# Reshaping a minibinder against a VTC domain protein

The target was a VTC domain-containing protein from Flavobacteriales.

Target sequence: MDEVKLMKRTDTKFIFPIATLHKILPKLVDKYYVLEIKGKRLNTYRSLYFDTEDFQFYHQHHNGKTNRNKVRFREYIDSGISFLEVKRKNNKGKTIKKRIKVDAIPNSLEGENKLFVDKTMGKSLTLKPQHWNKFSRITFVHKLRKERLTIDVNLRFKDVESNKNNLGEIVIAEVKQAKRNLSSDFIRLIKKERIHPFRISKYCMATAKLYPQLKINNFKRKFLHLDKVLQDAYSAQENIST

Starting binder sequence: MSEEELVKEVERVIRILSEFDDDFDEPFIIDIRDENGKLVREIDGLRPFAVVRLRLPDGRVYEAESREPE

A model of the two together, with the target as the first chain:
């Protein structure tokens, strides 16, 4: 019996200053369960993203190509488990997401790991590590509705050559719902703060910030908005310290 | 709330996590255990391994863990 077939799902993302999270977070506990993993509600992840030397995956996403790839190793730090993860979206809109468990995050893609990536992508490319990404996540499930909310904080990026970028004052929230038109308690709260949906992946955000020589024309409005959010976050921090 | 109602609520939450996790397309079995480690439910899911704890409003705790099917 197939009770869970082909539900239309929506994914809504928001970006906002950490000070806004402090205002909203106490209001969520009445409506949402907060999940614990290994006894912690705030779970930390670090990822090593791979791309070609000329950043083909970044350009696929930047240019809005229907064929898009992501390749990363991710450590689920609180669980002590690591995976090699591949996400491929083809020109027919199908998404293939596969992963295999690994003992540790390597600095190169070789052997069985390379074979897995090539098979999942359906082609062979020379991939190199490009940057690290680290963040912490709180996971919520709505008590009544079919809704998952994740809140990511402490965002940090560094390339493999030691260049760093810290977006720790920025919060990324994602709401997944069974249907687009369902009301959401989180969306109601965030709308009262005059924060509207904002869509950019952590991979693209980090890549553009770490490698400013790369093309960002299609992201220009998004990066102006990100800079505004960062400025608001720093202003709130200065007021607290005074 | 009866034990059966609590376990159904836990199952509902865990199914939502499994269905909305966009990191897999492989089947898993999810074991749900009470605070004493007793298996109270087994469900099909698409989430690979992680131990997740859910604390209900009355203070009772359930844990969910995924495993590969045999």
């Amino acid at each position: 019996m197939d009770e869970v077939k082909l539900m239309k799902r929506t994914d809504t993302k928001f970006i906002f200053p950490i000070a806004t999270l402090h205002k909203i977070l106490p209001k969520l506990v009445d409506k949402y369960y907060v999940l614990e993993i290994k006894g912690k509600r705030l779970n930390t992840y670090r990822s090593l993203y791979f791309d070609t030397e000329d950043f083909q995956f970044y350009h696929q996403h930047h240019n809005g190509k229907t064929n898009r790839n992501k390749v990363r190793f991710r450590e689920y730090i609180d669980s002590g488990i690591s995976f090699l993860e591949v996400k491929r979206k083809n020109n027919k809109g199908k998404t293939i997401k596969k992963r295999i468990k690994v003992d540790a995050i390597p600095n190169s893609l070789e052997g069985e790991n390379k074979l897995f990536v090539d098979k999942t992508m359906g082609k062979s490319l020379t991939l190199k590590p490009q940057h690290w990404n680290k963040f912490s996540r709180i996971t919520f499930v709505h008590k009544l509705r079919k809704e998952r909310l994740t809140i990511d904080v402490n965002l940090r990026f560094k390339d493999v050559e030691s260049n760093k970028n810290n977006l720790g004052e920025i919060v990324i929230a994602e709401v997944k719902q069974a249907k687009r038109n369902l009301s959401s308690d989180f969306i109601r709260l965030i709308k009262k703060e005059r924060i509207h949906p904002f869509r950019i992946s952590k991979y693209c955000m980090a890549t553009a910030k770490l490698y400013p020589q790369l093309k960002i024309n299609n992201f220009k409005r998004k990066f102006l908005h990100l800079d505004k959010v960062l400025q608001d976050a720093y202003s709130a921090q200065e007021n607290i310290s005074t | 709330m009866s034990e059966e109602e609590l376990v159904k609520e836990v199952e509902r939450v865990i199914r939502i996590l499994s269905e909305f996790d966009d990191d897999f397309d492989e089947p898993f079995i999810i074991d749900i255990r009470d605070e004493n480690g007793k298996l109270v439910r087994e469900i099909d899911g698409l989430r690979p391994f992680a131990v997740v704890r859910l604390r209900l409003p009355d203070g009772r705790v359930y844990e969910a863990e995924s495993r590969e099917p045999e």

Every structure and every verdict on binding here came from a computed prediction of the interface, not from measurement.

## Glu19Val + Phe20Tyr

We begin in the binder's first helix. Glu19 formed a salt bridge with the target's Lys146 and a backbone hydrogen bond to its Arg9. Phe20 nestled among the target's Arg9, Lys146 to Arg148, and Lys176 to Ala178.

With Glu19Val + Phe20Tyr, the predicted affinity fell. The mutant could not be placed reliably on the target, so its contacts offered no explanation. Perhaps the site had no room for tyrosine's hydroxyl, though valine may have contributed. The starting design remained the parent, meaning the best design so far, on which the next step was built.

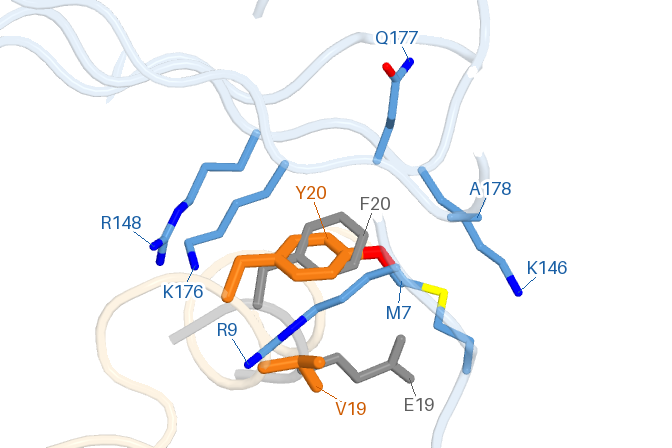
Glu19Val + Phe20Tyr near the target's Arg9, Lys146, Arg148 and Lys176, with old side chains in gray, new ones in orange and target residues in blue. In every panel, a dashed line is a polar contact in that particular model; the description keeps to bonds found in a majority of the models.

## Pro57Asp

Now to a binder loop, where Pro57 only grazed the target's Tyr33.

With Pro57Asp in place, the binder was predicted to outperform the parent, and the replacement was kept. Asp57 lay against the target's Lys143 and formed a salt bridge with it, a likely source of the gain. The binder also picked up contacts elsewhere, including hydrogen bonds from Arg12 and Val51 to the backbone of the target's Arg145 and Lys38, respectively, while its Asp22 lost a salt bridge to the target's Lys176.

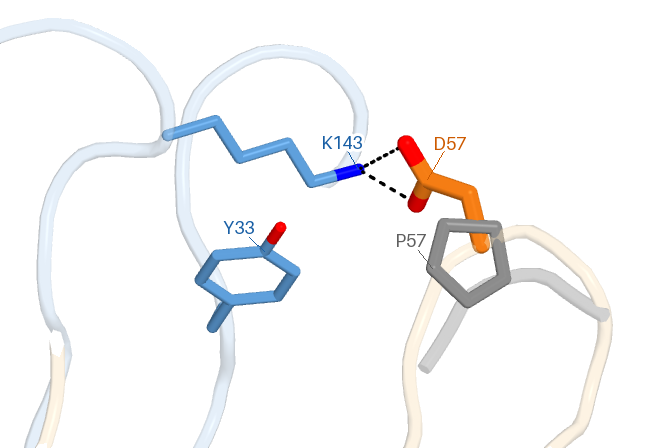
Pro57Asp with the target's Tyr33 and Lys143.

## Glu19Asp + Phe24Asn

The binder's Glu19 still held the target's Lys146 and Arg9, while its loop residue Phe24 rested on the target's Lys97, Lys98 and Arg99.

This mutant was expected to bind about as well as the parent and was not adopted. Asp19 lost the salt bridge, and both new side chains barely reached the target. Apparently neither original residue was essential, which cast more suspicion on Phe20Tyr in the first step.

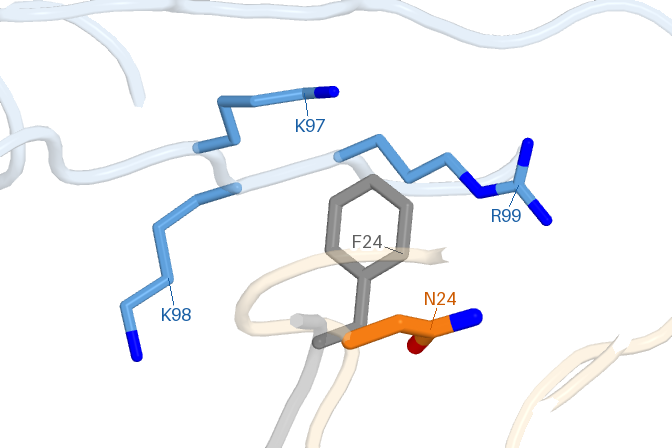
Phe24Asn with the target's Lys97, Lys98 and Arg99.

## Ala50Leu

In another binder loop, Ala50 sat against the target's Lys38.

Ala50Leu left the design an equally good binder, as far as the prediction could tell. Leucine leaned on the target's Ile37 instead, seemingly trading one modest contact for another. Alanine stayed.

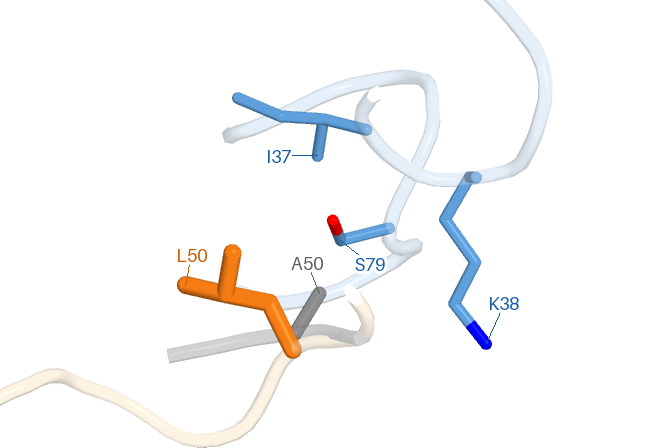
Ala50Leu with the target's Ile37, Lys38 and Ser79.

## Arg53His + Asp57Glu

Arg53, on the binder's third strand, held the target's Glu36 through a backbone hydrogen bond, packing and a salt bridge. The binder's Asp57 was paired with the target's Lys143.

With these replacements, the computed affinity dropped sharply, and both were discarded. His53 kept only the backbone bond, and Glu57 kept its salt bridge without the packing. The binder's Ala50 and Val51 also let go of the target's Lys38. This edge of the interface probably loosened, though we cannot divide the blame.

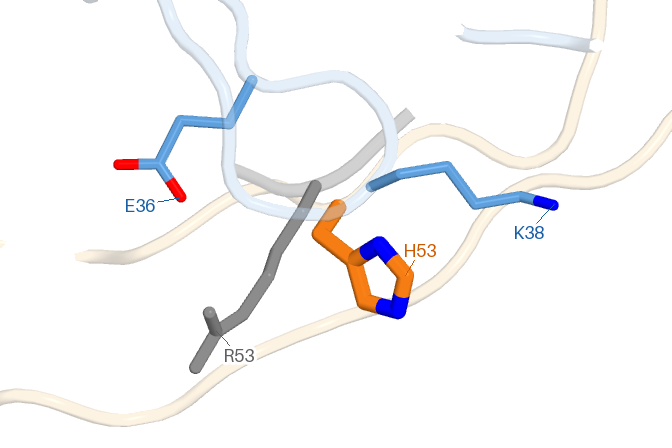
Arg53His with the target's Glu36 and Lys38.

## Pro48Ser + Arg55Thr

The binder's Pro48, in a loop, skimmed the target's Arg99, and its Arg55, on the third strand, skimmed the target's Tyr33.

With both replacements in place, the binder beat the parent in the prediction and became the new parent. Ser48 and Thr55 touched the same residues just as lightly, so contacts did not explain it. Threonine suits a strand, and shedding a positive charge might help against so basic a surface, but those are guesses.

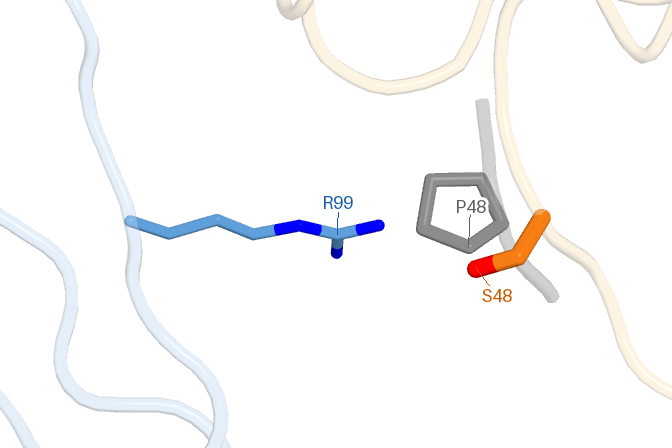
Pro48Ser with the target's Arg99.

## Arg12Gln + Val52Ile + Leu54Phe

The binder's helical Arg12 donated hydrogen bonds to the backbone of the target's His142 and Lys143. On the binder's third strand, Val52 lay on the target's Leu35, and Leu54 on its Tyr33.

The triple mutant was expected to bind far less avidly than the parent. Gln12 made neither hydrogen bond, Ile52 stayed on Leu35, and Phe54 moved from Tyr33 to Leu35. The backbone bond from the binder's Val51 to the target's Lys38 went too. Lost anchoring in the helix and extra bulk on the strand were both plausible causes.

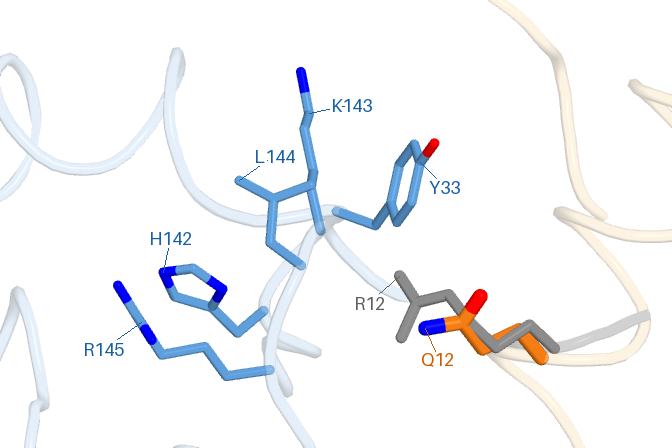
Arg12Gln with the target's Tyr33 and His142 to Arg145.

## Lys8Arg + Ile14Leu + Arg47Pro

None of these binder residues, Lys8 and Ile14 in the helix or Arg47 in a loop, had a lasting contact with the target.

The replacements left the design a much weaker predicted binder. Pro47 merely brushed the target's Arg99 and the others stayed clear, so the interface gave no explanation. Proline's rigid backbone, or leucine's different shape, may have disturbed the binder's own fold.

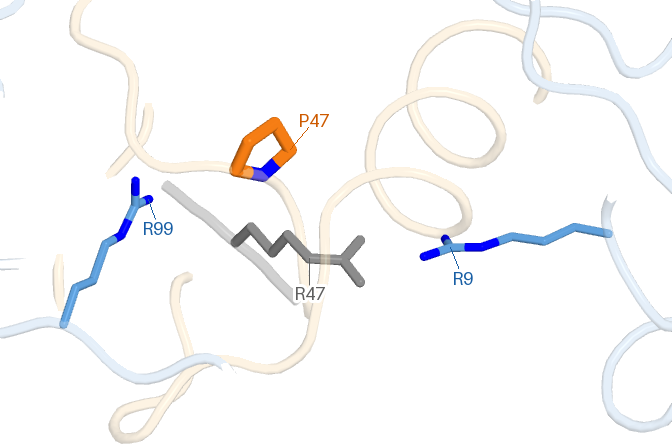
Arg47Pro with the target's Arg9 and Arg99.

## Arg12Glu

Here the binder's Arg12, hydrogen-bonded to the backbone of the target's His142 and Lys143, was changed alone.

With Arg12Glu, the modelled affinity fell, so arginine stayed. Glu12 formed a salt bridge with the target's Lys146, but the binder's Glu19 lost its own bridge to that lysine. Notice that arginine can donate hydrogen bonds to backbone carbonyls and a carboxylate cannot. That ability seemed to matter more than matching the target's charge.

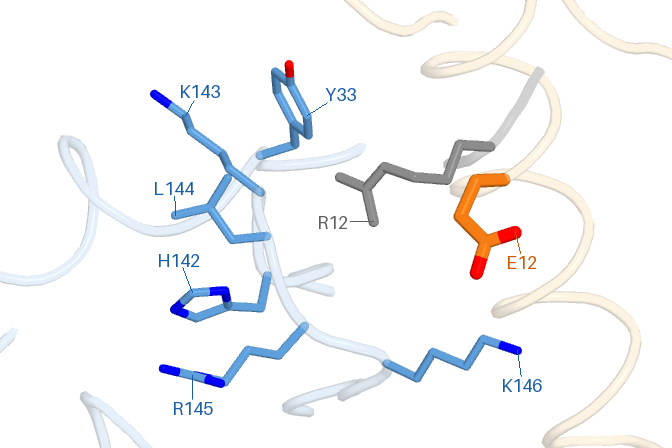
Arg12Glu with the target's Tyr33 and His142 to Lys146.

## Val13Ala + Val51Lys

The binder's Val13 pressed from the helix onto the target's Tyr33 and Val141, and its Val51 shared a backbone hydrogen bond with the target's Lys38.

So changed, the binder was predicted to underperform the parent. Ala13 hardly reached its partners, Lys51 lost the backbone bond, and the binder's Ala50 came away from Lys38. Alanine was probably too small, and a lysine may have been unwelcome beside the target's own.

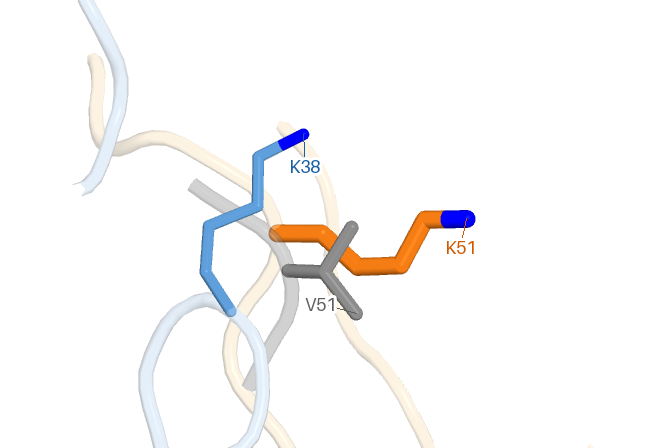
Val51Lys with the target's Lys38.

## Val13Met + Leu17Ile + Ser48Asn

Again the binder's Val13 lay on the target's Tyr33 and Val141. Leu17, a helical turn along, covered the target's Leu35 and Val141, while the binder's Ser48 grazed the target's Arg99.

This mutant was expected to bind much less avidly than the parent. Met13 kept both partners, Ile17 kept only Leu35, and Asn48 remained peripheral. Meanwhile the binder's Glu9 lost hold of the target's Tyr33, and its Arg12 lost the bond to the target's His142. The longer methionine may have nudged the helix out of place.

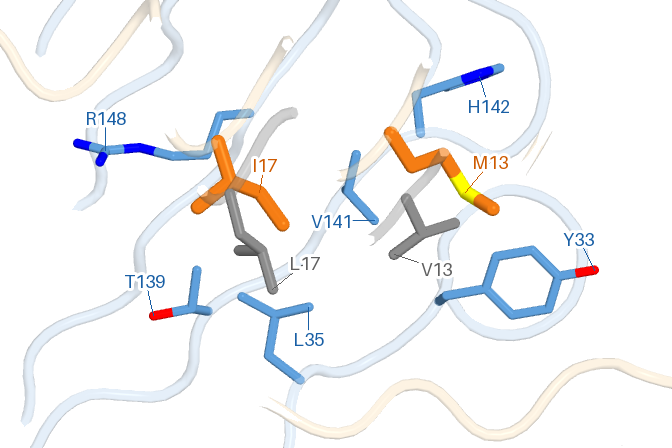
Val13Met + Leu17Ile with the target's Tyr33, Leu35, Val141 and His142.

## Asp21Gly + Asp23Pro + Arg47Leu

All these positions were in binder loops. Asp21 lightly touched the target's Arg148, Asp23 formed a salt bridge with its Arg9, and Arg47 had no stable partner.

The replacements left the design a stronger predicted binder, and all were carried forward. Yet the salt bridge was gone, Gly21 and Pro23 only skimmed the target, and Leu47 stayed clear of it. Contacts did not account for the gain. Glycine and proline may have favored a useful turn, or removing another arginine may have helped.

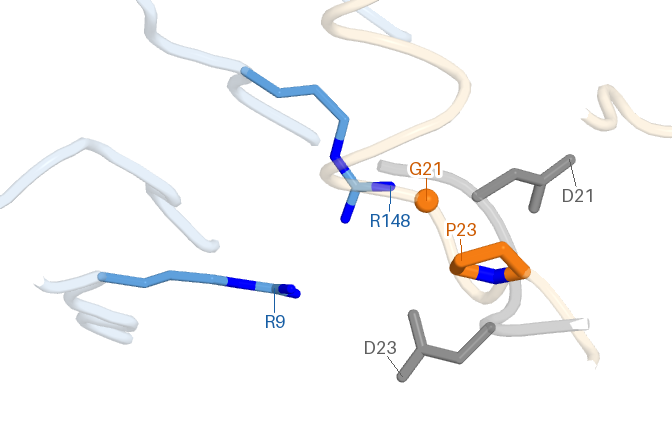
Asp21Gly + Asp23Pro with the target's Arg9 and Arg148.

## Asp25Trp + Leu47Asp + Arg53Lys

In the binder's loops, Asp25 brushed the target's Lys98 and Leu47 had no steady contact. Its Arg53 gripped the target's Glu36 as before.

With this combination, the predicted affinity declined. Trp25 found the target's Lys5, Asp47 formed a salt bridge with its Arg99, and Lys53 preserved every interaction with Glu36. The binder's Leu17 did slip off the target's Val141, but the cause of the decline remained unclear. Added contacts were evidently no guarantee.

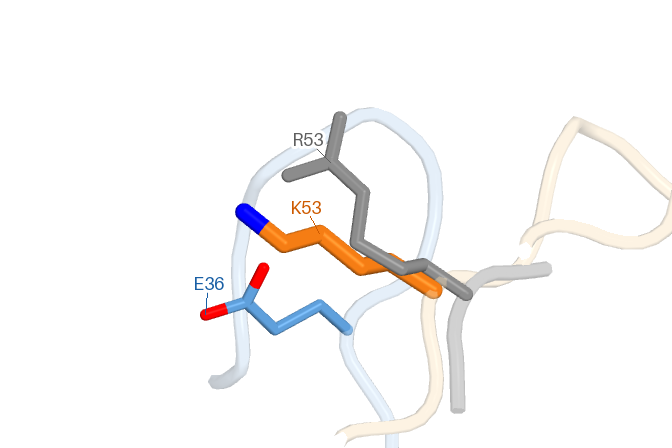
Arg53Lys with the target's Glu36.

## Arg12Tyr + Val13Ile

Back in the binder's helix, Arg12 now bonded to the backbone of the target's His142, Lys143 and Arg145, and Val13 sat on the target's Tyr33 and Val141.

With these replacements in place, the binder fell far short of the parent in the prediction. Ile13 retained its partners, but Tyr12 gave up the hydrogen bonds to lie on the target's Lys146, which lost its salt bridge with the binder's Glu19. As with glutamine and glutamate, the missing backbone bonds were the likeliest cost.

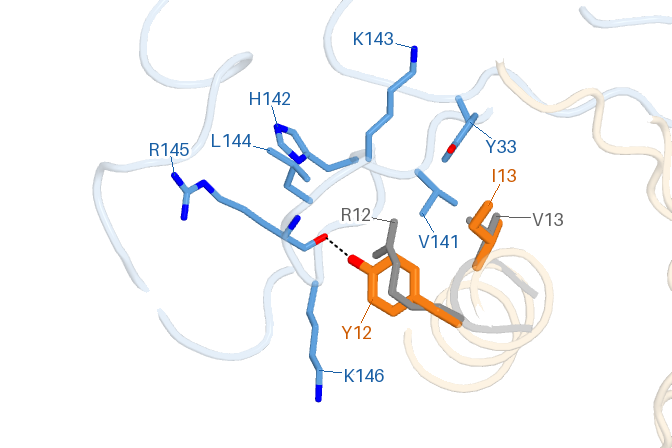
Arg12Tyr + Val13Ile with the target's Tyr33 and Val141 to Lys146.

## Leu17Ala

The binder's Leu17 spanned the target's Leu35, Val141 and Arg148.

The Leu17Ala mutant was expected to bind much as the parent did, and leucine was retained. Ala17 lost the packing but made a backbone hydrogen bond to Arg148, and the binder's Asp22 and Asp25 gained backbone bonds to the target's Lys97. These may have compensated, or the leucine may have contributed less than its position suggested.

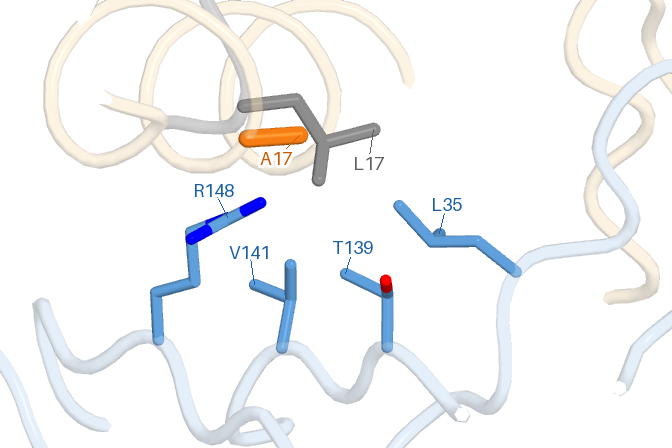
Leu17Ala with the target's Leu35, Thr139, Val141 and Arg148.

## Ile16Leu + Gly21Arg + Leu54Phe

The binder's helical Ile16 lay on the target's Val141 and Lys146. Its Gly21 grazed the target's Arg9 and Arg148, and its Leu54 covered the target's Tyr33 and Leu35.

These replacements left the design a far weaker binder in the model. Leu16 kept its partners, but Arg21 brought a positive charge close to the target's Arg99, and Phe54 once more abandoned Tyr33. Repulsion and poorer packing could each have contributed.

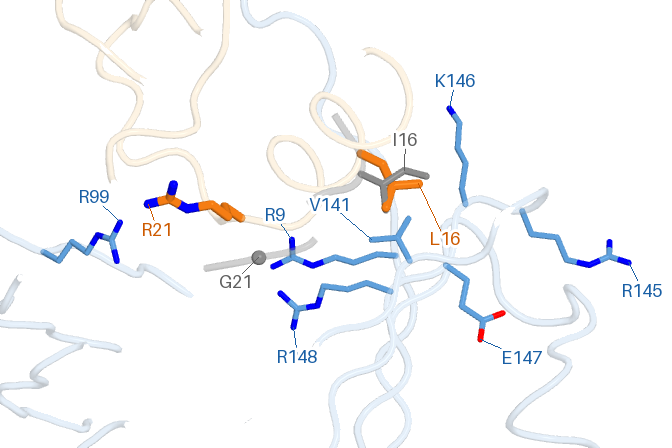
Ile16Leu + Gly21Arg with the target's Arg9, Arg99, Val141, Lys146 and Arg148.

## Glu9Leu + Ser48Arg

The binder's Glu9, in the helix, both packed against and hydrogen-bonded to the target's Tyr33. Its Ser48 just reached the target's Ile37.

With Glu9Leu + Ser48Arg, the computed affinity fell steeply. Leu9 kept the packing without the hydrogen bond, and Arg48 settled on the target's Phe83. The binder's Arg12 and Asp57 each lost a contact as well. The missing polar bond was one suspect, and added positive charge another.

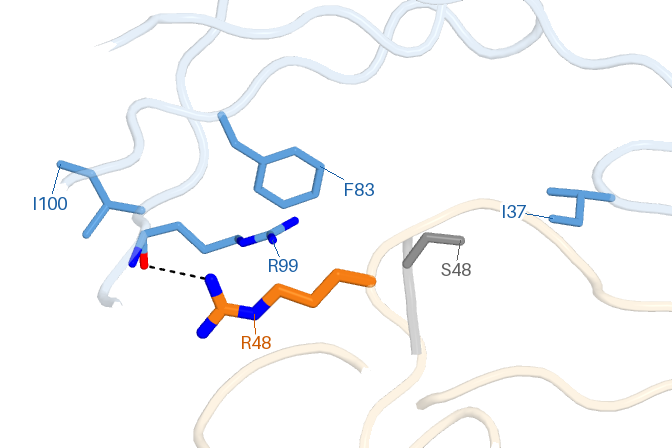
Ser48Arg with the target's Ile37, Phe83, Arg99 and Ile100.

## Phe49Leu + Leu54His

The binder's loop residue Phe49 rested on the target's Ile81 and Phe83, and its Leu54 on the target's Tyr33 and Leu35.

With this pair in place, the binder was predicted to lag far behind the parent. Leu49 made no lasting contact, His54 kept only Tyr33, and the binder's Leu56 came off that tyrosine. A smaller side chain and a more polar one had probably each weakened a hydrophobic patch.

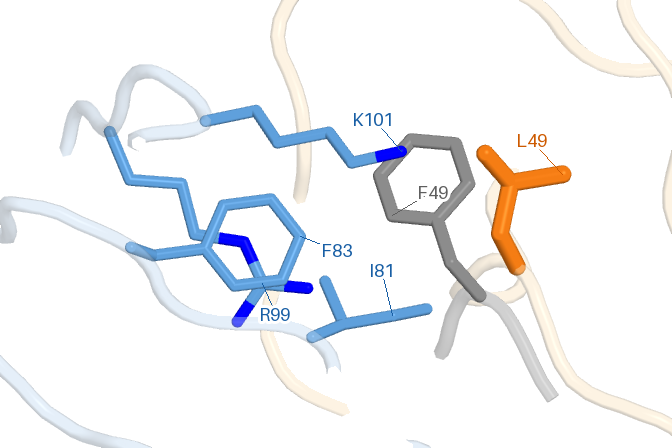
Phe49Leu with the target's Ile81, Phe83, Arg99 and Lys101.

## What this target wants

The best design carried Asp21Gly + Asp23Pro + Arg47Leu + Pro48Ser + Arg55Thr + Pro57Asp. It was predicted to bind far better than the starting design, with a confidently modelled interface.

Final binder sequence: MSEEELVKEVERVIRILSEFGDPFDEPFIIDIRDENGKLVREIDGLLSFAVVRLTLDDGRVYEAESREPE

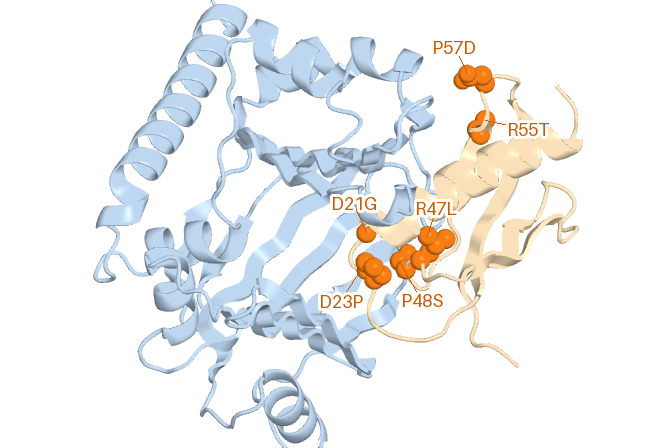
The final complex, with the target in pale blue, the binder in pale orange and side chains that differ from the start as orange spheres.

So what did the predictions favor? The clearest evidence, from single replacements, was for binder Arg12, donating hydrogen bonds to the target's backbone at His142, Lys143 and Arg145, and for binder Asp57, paired with the target's Lys143.

Combined replacements gave less certain support to the rest. Over the target's Tyr33, Leu35 and Val141, the predictions favored moderately sized aliphatic side chains, the binder's Val13, Ile16, Val52 and Leu54, with Glu9 hydrogen-bonding to the tyrosine. They favored binder Phe20 amid the target's Arg9, Lys146, Arg148 and Lys176, and binder Phe49 on the target's Ile81 and Phe83. Along the target's Glu36 to Lys38, they favored backbone pairing by binder positions 51 and 53, with a positive side chain at 53.

Binder positions 17, 19, 24 and 50 tolerated the particular changes that gave level predictions, and the loop after the helix did well with Gly21 and Pro23. The things to avoid, on these predictions, were replacing Arg12, resizing Val13, putting an aromatic ring at 54, and adding positive charge at binder positions 21, 48 or 51, near this basic surface.